# Replacements in an antibody Fv against a nitrate/nitrite response regulator

The target is the nitrate/nitrite response regulator protein from Micrococcales.

Target sequence, whose residues carry no prefix: MRAVAGGDAVLAPRVARFVVAHVASSRVGEETVGARHALAQLTDRERDIAGLVAEGLSNADIAQRVYVSEATVKTHLGRVMTKLGLANRVQVALLVERAR

Starting Fv, with heavy (H:) and light (L:) chains each numbered sequentially: VH: QVQLQQSDAELVKPGASVKISCKASGYDLTEKSIHWVKQKPEQGLEWIGYIRVRYDITKYNEKFKGKATLTADKSSSTAYMQLNSLTSEDSAVYFCKMGDNEYWGQGTTLTVSS VL: DIVMTQSQKFMSTSLGNRVSVTCKASQNVIAELAWFQQKPGQSPKTLIYSASNRASGVPDRFTGSGSGTDFTLTINNVQSEDLAEYFCQQSFDNPLTFGGGTKLEIK

Modelled complex:
């Protein structure tokens, strides 16, 4: 599985299909526990940014919300995707929603 | 008017356990994280870990795995840190703090003495 | 772990002077750096977050600067209430780590 840094990059279709299939195969209770376990790999800042991505905010909007530069947001989102083995911000949002 | 109110100082014997509380008021604890920090005069400040209350997500500094356990009670807006198998090295002031607005509790002094 | 180094353990100054407290990170932490003030017998208080943003209620004589590995807290027009210890902390990567502190004395 491959992650793409920069937050707004379009994923290769092969990677997107893999992530969607993996998420869809989990039982609901196991999916939630697994998602929460995965999110524990993140720093507190990374978790905040992942949450705002799940709310649908752009990188620019996130930067304004947390009082950092857009470049800083892109750096954190890239690290989120790498740590979680996710290919794009949509997959980040899905994982965050699953942990609810 | 965010406030973090910690439980009172503790004097305990080696080998015991203690549970320090951190009650949040003026703030939705479920939307934020609570961090725990240890302070010793000669060793400075050490980050213990955090808990995100809504999801029961915890992260520990490796140094404190097995020593500290972080939990929370959403209904009482209270976070907890349990310290196990206490030794004199655990004597310190322990702080809770908010992750985003950097509000700090007043500190809880733990003294481990035979 | 990212090591945060405050090379000056003690500083002494006079009222009205400018002082600068430095903090070096062993790795690039971009701008994920906070400064805390701890007065004797009190809990820490946040002064600066994200390297340069003043926390609510913090006087504008406190300024933070730097990014990457080199950071500075500057206190202009030092006041008697600034007698405290000052710590930096990085929040870029786990475990979160603090500098060793710089104690400011006011003559």
């Amino acid at each position: 599985m491959r992650a793409v840094a920069g937050g707004d990059a379009v994923l290769a279709p092969r990677v997107a299909r893999f992530v969607v299939a993996h998420v869809a195969s989990s039982r609901v209770g196991e999916e939630t526990v697994g998602a929460r376990h995965a999110l524990a790999q993140l720093t507190d800042r990374e978790r905040d940014i992942a949450g705002l991505v799940a709310e649908g905010l752009s990188n620019a909007d996130i930067a304004q919300r947390v009082y950092v530069s857009e470049a800083t947001v892109k750096t954190h989102l890239g690290r989120v995707m790498t740590k979680l083995g996710l290919a794009n911000r949509v997959q980040v949002a899905l994982l965050v929603e699953r942990a609810r | 008017q965010v406030q973090l109110q910690q439980s009172d100082a503790e004097l305990v014997k080696p080998g015991a356990s203690v549970k320090i509380s951190c009650k949040a008021s003026g703030y939705d604890l479920t939307e934020k994280s609570i961090h725990w920090v240890k302070q010793k005069p000669e060793q400075g400040l050490e980050w213990i870990g955090y808990i995100r209350v809504r999801y029961d997500i915890t992260k520990y500094n490796e140094k404190f795995k097995g020593k500290a356990t972080l939990t929370a009670d959403k209904s009482s807006s209270t976070a907890y840190m349990q310290l196990n198998s206490l030794t004199s090295e655990d004597s310190a002031v322990y702080f809770c703090k908010m992750g985003d607005n950097e509000y700090w509790g007043q500190g809880t002094t733990l003294t481990v003495s035979s | 772990d990212i090591v945060m180094t405050q090379s000056q353990k003690f500083m002494s100054t006079s009222l009205g002077n400018r002082v600068s407290v430095t903090c070096k990170a062993s790795q690039n932490v971009i701008a994920e750096l906070a400064w805390f003030q701890q007065k004797p017998g009190q809990s820490p208080k946040t002064l600066i977050y994200s390297a340069s943003n003043r926390a609510s209620g913090v006087p504008d004589r406190f300024t933070g600067s730097g990014s990457g590995t080199d950071f500075t807290l500057t206190i202009n027009n030092v006041q008697s209430e600034d007698l405290a210890e000052y710590f930096c902390q990085q929040s870029f990567d786990n475990p979160l780590t603090f500098g060793g502190g710089t104690k400011l004395e006011i003559k």

Every structure and binding outcome here comes from computation rather than measurement.

## Step 1: H:R52Y and H:D100S

Is H:R52Y with H:D100S a neutral change as far as binding goes?

No, it is predicted to improve on the starting design. In CDR-H2, H:R52 forms salt bridges with the target's D44 and D48, but also lies against the positively charged R47. Tyrosine gives up the bridges and keeps the packing on R47, while H:Y50 shifts to hydrogen-bond with R47 and the A40 backbone.

Relief of charge repulsion is a plausible reason. H:100, in CDR-H3, has no lasting target contact before or after, though its contribution cannot be separated. Both replacements are carried forward.

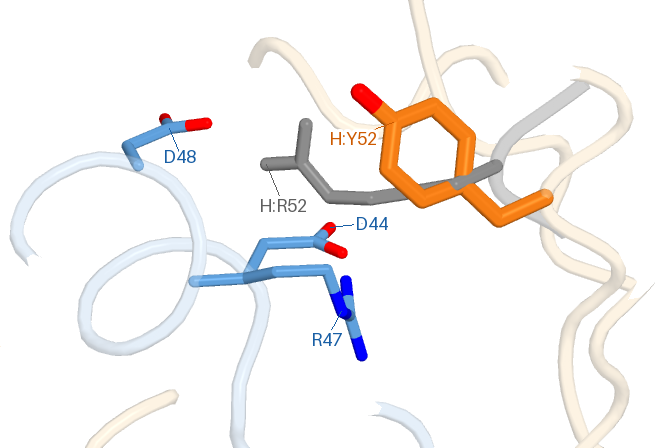
H:R52Y is shown near D44, R47 and D48, with the old side chain gray, the new one orange and target residues blue. Each close-up shows one of several predicted models, with close polar atoms joined by dashes; a bond that most other predictions lack is treated as absent in the text.

## Step 2: H:I57E and L:N53M

Would you kindly tell me whether the variant with H:I57E and L:N53M binds more tightly or more loosely than the best design so far?

Far more loosely, the prediction says. H:I57, in CDR-H2, nestles against R36, L39, A40 and R47, while L:N53, in CDR-L2, only grazes Y67. The variant cannot be placed reliably on the target, so its contacts are unknown. Putting a charge where isoleucine packs may be costly, but this pair alone cannot assign blame. Neither replacement is kept.

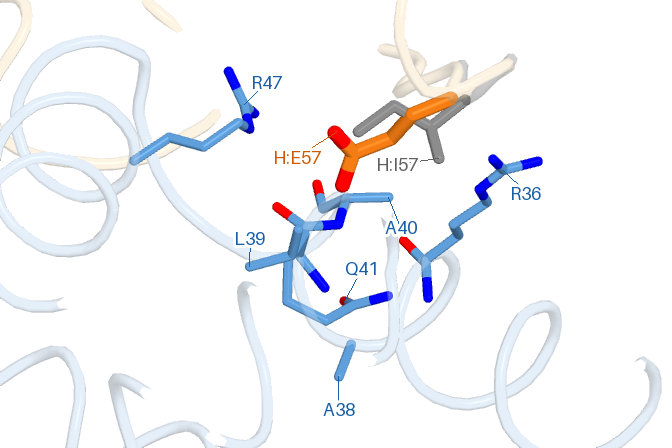
H:I57E is overlaid on the earlier design's pose, near R36, L39, A40 and R47.

## Step 3: H:G99L and L:I30P

Which binds more tightly, the variant with H:G99L and L:I30P or the best design so far?

The best design so far does, by a large predicted margin. In CDR-H3, H:G99 hardly reaches D44, whereas leucine presses against it. In CDR-L1, L:I30 rests on T75 and H76, whereas proline only skims these and T72. A greasy side chain crowding an aspartate could hurt, as could lost packing or a loop constrained by proline. Both are dropped.

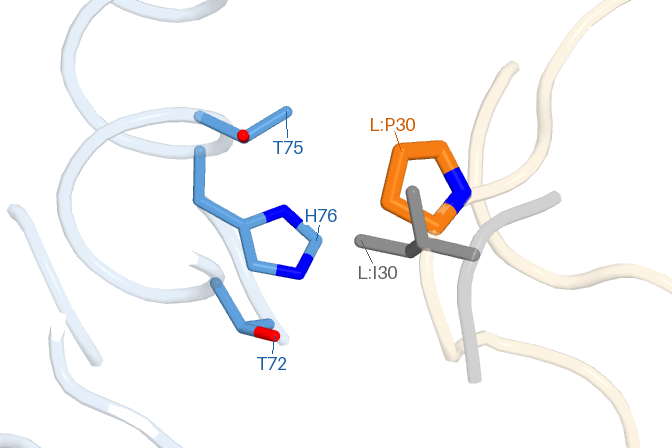
L:I30P is shown beside T72, T75 and H76.

## Step 4: L:S50Y and L:F92L

Are L:S50Y and L:F92L likely to make the binder stickier toward the target?

No, predicted binding is about unchanged. At L:50, in CDR-L2, a hydrogen bond to R45 gives way to packing against it. In CDR-L3, L:F92 lies on H76 and R79; leucine loses H76 but retains R79 and bonds to it through its own backbone. Gains may offset losses here, and the pair is not kept.

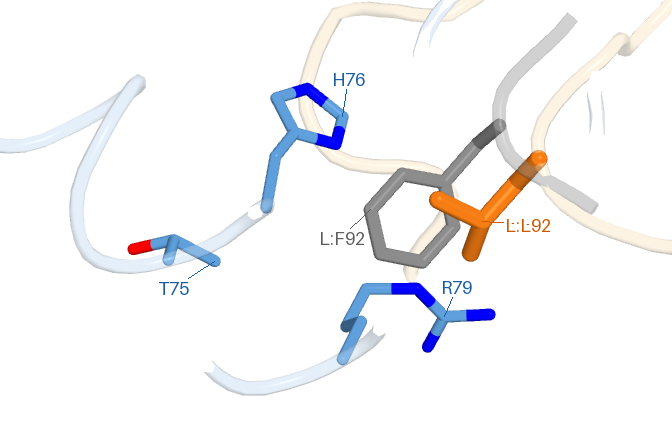
L:F92L is shown with T75, H76 and R79.

## Step 5: H:Y55D

Is H:Y55D neutral for binding?

No, it is predicted to be detrimental. This CDR-H2 tyrosine spreads over R36, L39, A99 and R100. Aspartate preserves the hydrogen bond from its own backbone to R36, but loses the packing and forms no salt bridge with either arginine. The site seems to value a broad ring above a complementary charge, and H:Y55 stays.

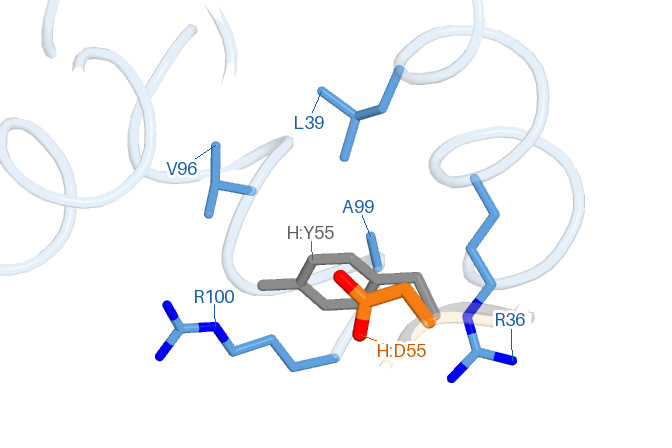
H:Y55D is shown among R36, L39, A99 and R100.

## Step 6: H:Y50V and L:D93Y

Could you tell me whether H:Y50V with L:D93Y binds more tightly or more loosely than the best design so far?

Much more loosely, as computed. H:Y50, in CDR-H2, leans on R47 and hydrogen-bonds to it and to the A40 backbone. L:D93, in CDR-L3, forms salt bridges with R79 and K83. No dependable structure emerges for the variant complex, but valine lacks the hydroxyl and tyrosine lacks the charge that those bonds use. Either loss could matter, and both replacements are discarded.

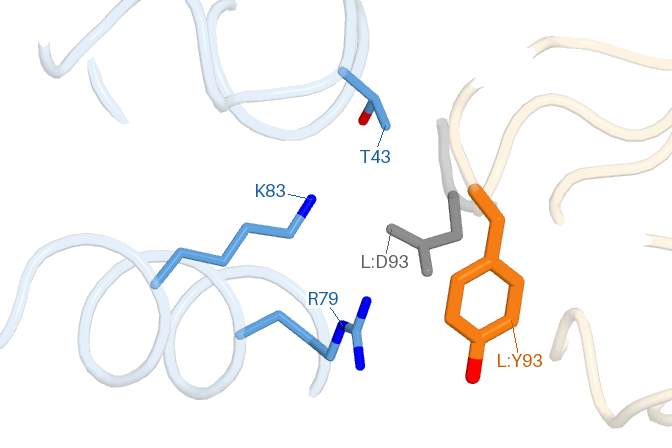
L:D93Y is shown near T43, R79 and K83.

## Step 7: H:I57Q

Compare the H:I57Q variant with the best design so far: which binds more tightly?

The best design so far is predicted to bind far more tightly. Isoleucine fits against R36, L39, A40 and R47, and with glutamine the binder's placement becomes uncertain. This helical surface probably prefers a branched hydrocarbon to a flexible polar group, even an uncharged one. H:I57 is retained.

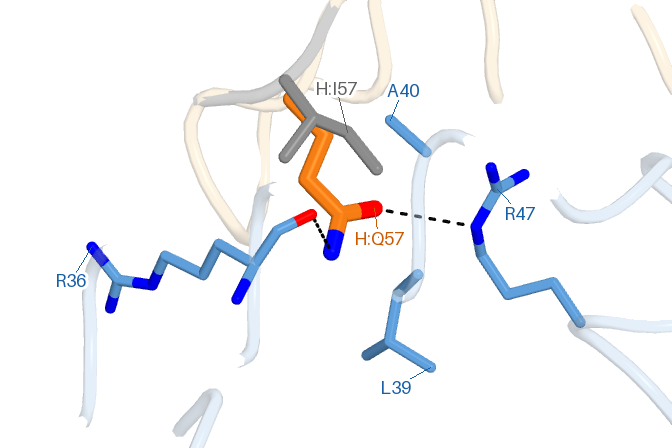
H:I57Q is shown with R36, L39, A40 and R47.

## Step 8: L:N53V

Is L:N53V likely to make the binder stickier?

No, it is expected to bind about as well. Asparagine only brushes Y67, in a target loop, and valine makes no consistent contact. There appears to be little to lose, and valine adds nothing visible. It is not carried forward.

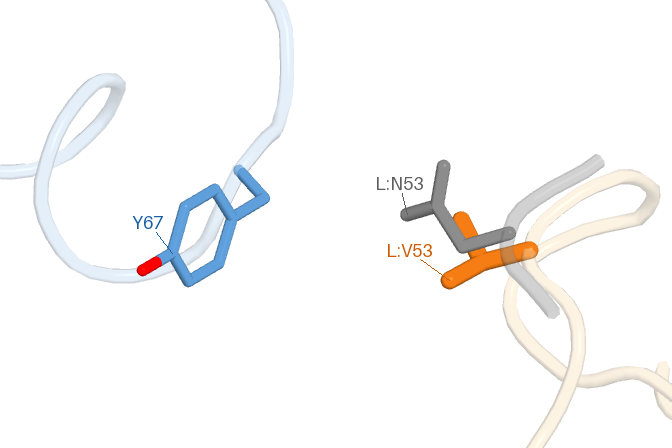
L:N53V is shown beside Y67.

## Step 9: L:D93Y

Is L:D93Y by itself a neutral change?

No, it is predicted to be severely detrimental. Tyrosine lies against R79, but aspartate's salt bridges to R79 and K83 disappear. Farther away, H:I57 loses contact with R36, and H:K59 its hydrogen bond to Q41. Packing apparently cannot replace a negative charge at this basic patch, so L:D93 stays. This replacement could account for step 6 by itself, leaving the effect of H:Y50V unresolved.

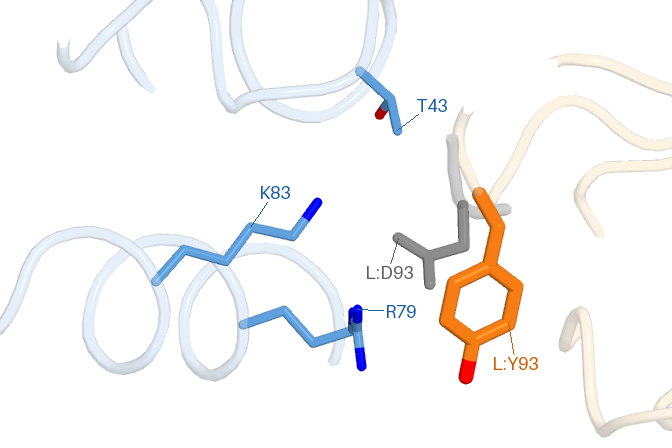
L:D93Y is shown with T43, R79 and K83.

## Step 10: H:Y52R and H:V53P

Would you tell me whether H:Y52R with H:V53P binds more tightly or more loosely than the best design so far?

More loosely, according to the prediction. Arginine regains its salt bridges with D44 and D48, but again puts a positive charge beside R47, where tyrosine simply packs. H:Y50 also moves from R47 and A40 back to L42 and D44. This fits the repulsion proposed in step 1, although proline could alter CDR-H2 even though H:53 has no stable target contact in either form. Neither is kept.

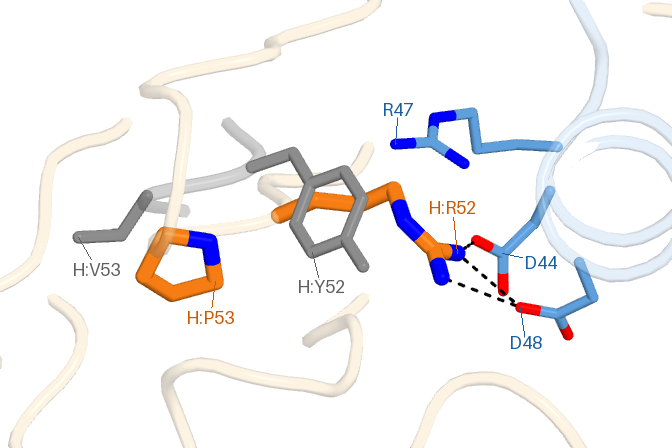
H:Y52R and H:V53P are shown with D44, R47 and D48.

## Step 11: L:E32Y

Between the L:E32Y variant and the best design so far, which binds more tightly?

The best design so far, and the computed gap is large. L:E32, in CDR-L1, sits against R45 and H76, forming a salt bridge with the first and a hydrogen bond with the second. The tyrosine variant yields no trustworthy binding arrangement. Lost charge, added bulk or both are likely causes, and the glutamate remains.

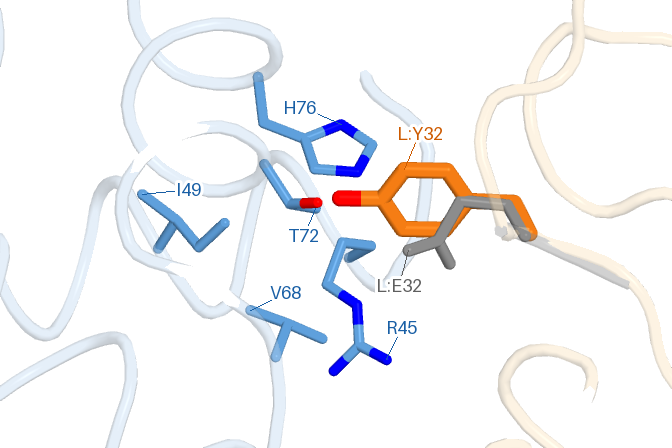
L:E32Y is overlaid on the earlier design's pose, near R45, T72 and H76.

## Step 12: H:H35L

Is H:H35L likely to make the binder stickier toward the target?

No, it is predicted to be much less sticky. H:H35, in CDR-H1, hydrogen-bonds to D44. A leucine side chain cannot do that, and the variant's position on the target is unresolved. D44 probably needs a polar partner here, so histidine is kept.

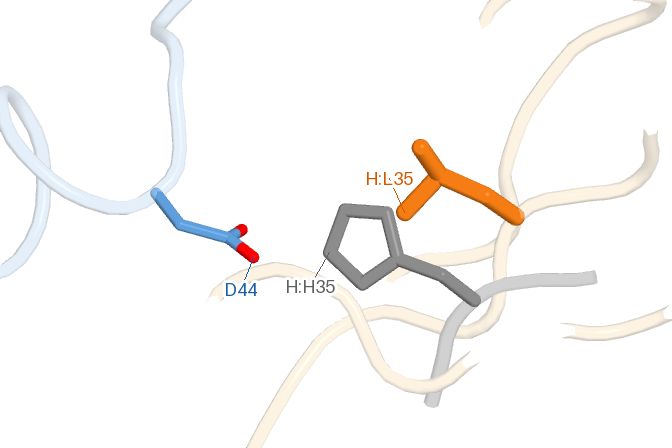
H:H35L is shown next to D44.

## Step 13: H:I57E

Is H:I57E alone neutral as far as binding goes?

No, its predicted effect is strongly detrimental. Without the isoleucine against R36, L39, A40 and R47, the complex again cannot be modelled with confidence, despite the arginines that might attract glutamate. Together with H:I57Q, this suggests a need for hydrophobic packing. It also means step 2 says little about L:N53M. The replacement is dropped.

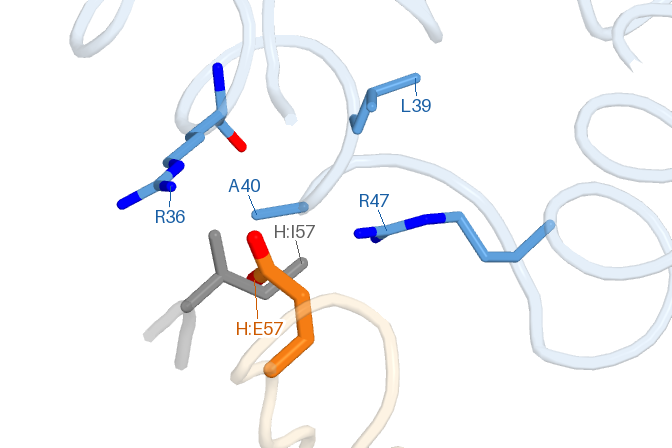
H:I57E is shown among R36, L39, A40 and R47.

## Step 14: L:A31S and L:N53K

Could you say whether L:A31S with L:N53K binds more tightly or more loosely than the best design so far?

More tightly, by the prediction. Lysine lies against Y67, which asparagine scarcely reaches, although H:Y55 loses its contact with R100. Lysine's long chain may reach the aromatic ring where the short valine of step 8 cannot. L:31, in CDR-L1, has no persistent contact as alanine or serine, but an indirect contribution remains possible. Both replacements are carried forward.

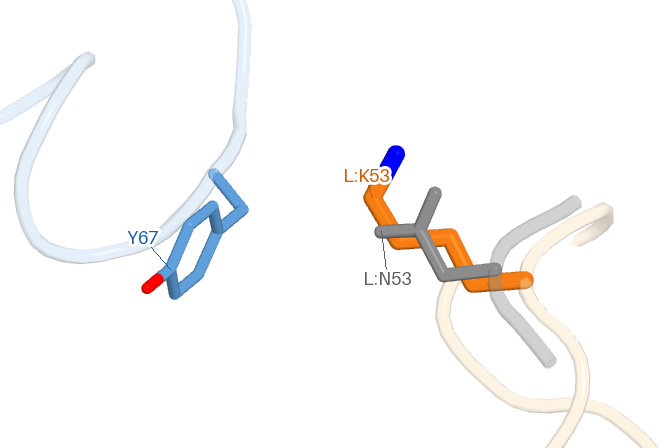
L:N53K is shown beside Y67.

## Step 15: H:Y50R

Compare the H:Y50R variant with the best design so far: which binds more tightly?

The H:Y50R variant is predicted to. Arginine keeps tyrosine's hydrogen bond to the A40 backbone and adds the L42 backbone, while giving up the bond and packing with R47. Elsewhere, H:S33 gains a hydrogen bond to R47, L:I30 settles on T72, and L:F92 on T75.

Arginine is well suited to donating hydrogen bonds to backbone carbonyls near a helix end. These gains seem to outweigh its closeness to R47, so a nearby like charge need not rule out a replacement. H:Y50R is carried forward.

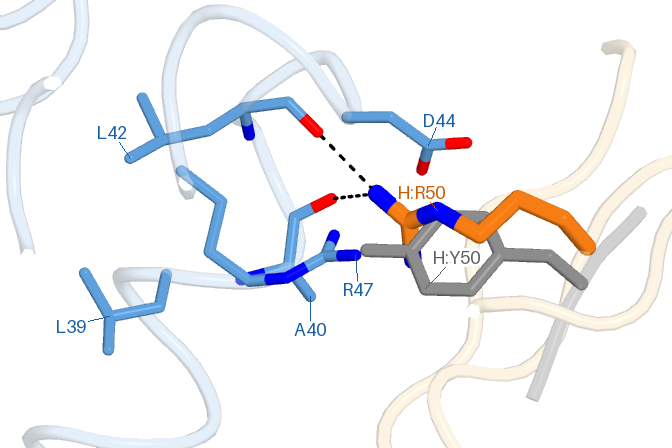
H:Y50R is shown with A40, L42, D44 and R47.

## Step 16: H:S33G and H:Y55R

Are H:S33G and H:Y55R likely to make the binder stickier?

No, it is expected to be far less sticky. H:S33, in CDR-H1, hydrogen-bonds to D44 and R47, and H:Y55 covers R36, L39 and A99. The variant sits differently on the target, with glycine grazing R65 and arginine forming a salt bridge with the target's E55. Losing the original contacts may destabilize the earlier arrangement, though the two effects cannot be separated. Neither replacement is kept.

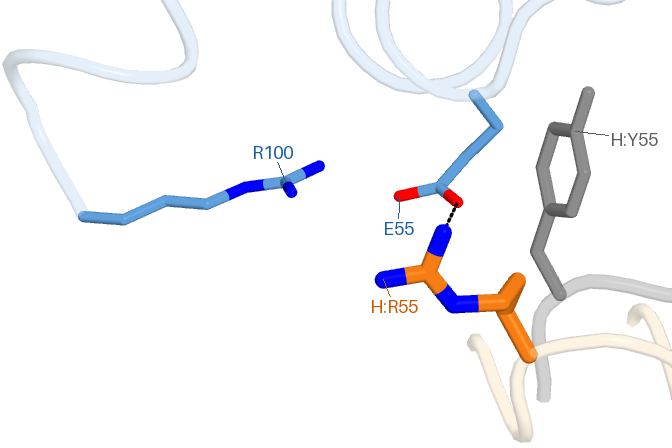
H:Y55R is shown near the target's E55 and R100, with the old binder overlaid on the new pose.

## The resulting design

The best design overall comes from step 15 and carries H:Y50R, H:R52Y, H:D100S, L:A31S and L:N53K. It is predicted to bind far better than the starting design, and its interface is modelled with confidence.

Final sequence: VH: QVQLQQSDAELVKPGASVKISCKASGYDLTEKSIHWVKQKPEQGLEWIGRIYVRYDITKYNEKFKGKATLTADKSSSTAYMQLNSLTSEDSAVYFCKMGSNEYWGQGTTLTVSS VL: DIVMTQSQKFMSTSLGNRVSVTCKASQNVISELAWFQQKPGQSPKTLIYSASKRASGVPDRFTGSGSGTDFTLTINNVQSEDLAEYFCQQSFDNPLTFGGGTKLEIK

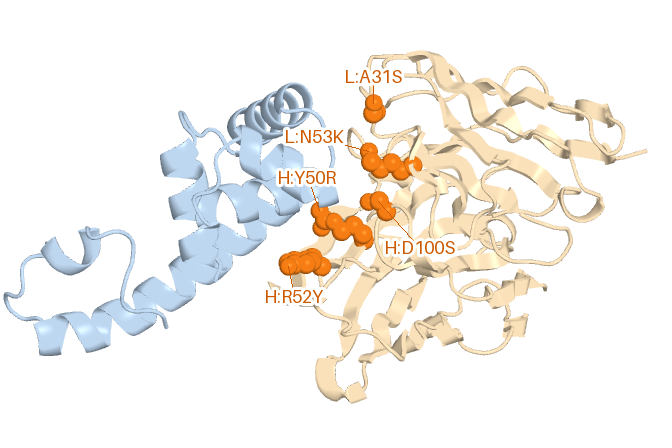
The whole final complex is shown with the target pale blue, the binder pale orange and side chains that differ from the start as orange spheres.

## What does this target want from a binder?

On the heavy chain, the predictions favor hydrophobic H:I57 and aromatic H:Y55 against the helix bearing R36 and L39. Around D44 they favor hydrogen-bonding side chains: histidine at H:35 and, less certainly, serine at H:33. Arginine is preferred at H:50, where it reaches the A40 and L42 backbone. Uncharged tyrosine appears preferable at H:52, against R47, though that evidence comes from paired replacements.

On the light chain, they favor acids facing the target's basic residues, with L:E32 at R45 and L:D93 at R79 and K83. L:I30 and L:F92 supply packing around H76, and a long side chain such as lysine at L:53 may help by reaching Y67. L:50 and L:92 show some tolerance for change.

The predictions argue against polar or acidic residues at H:57, aspartate at H:55, leucine at H:35 and tyrosine in place of either light-chain acid. They favor preserving packing and those acids' salt bridges over adding a charge merely because an opposite one lies nearby.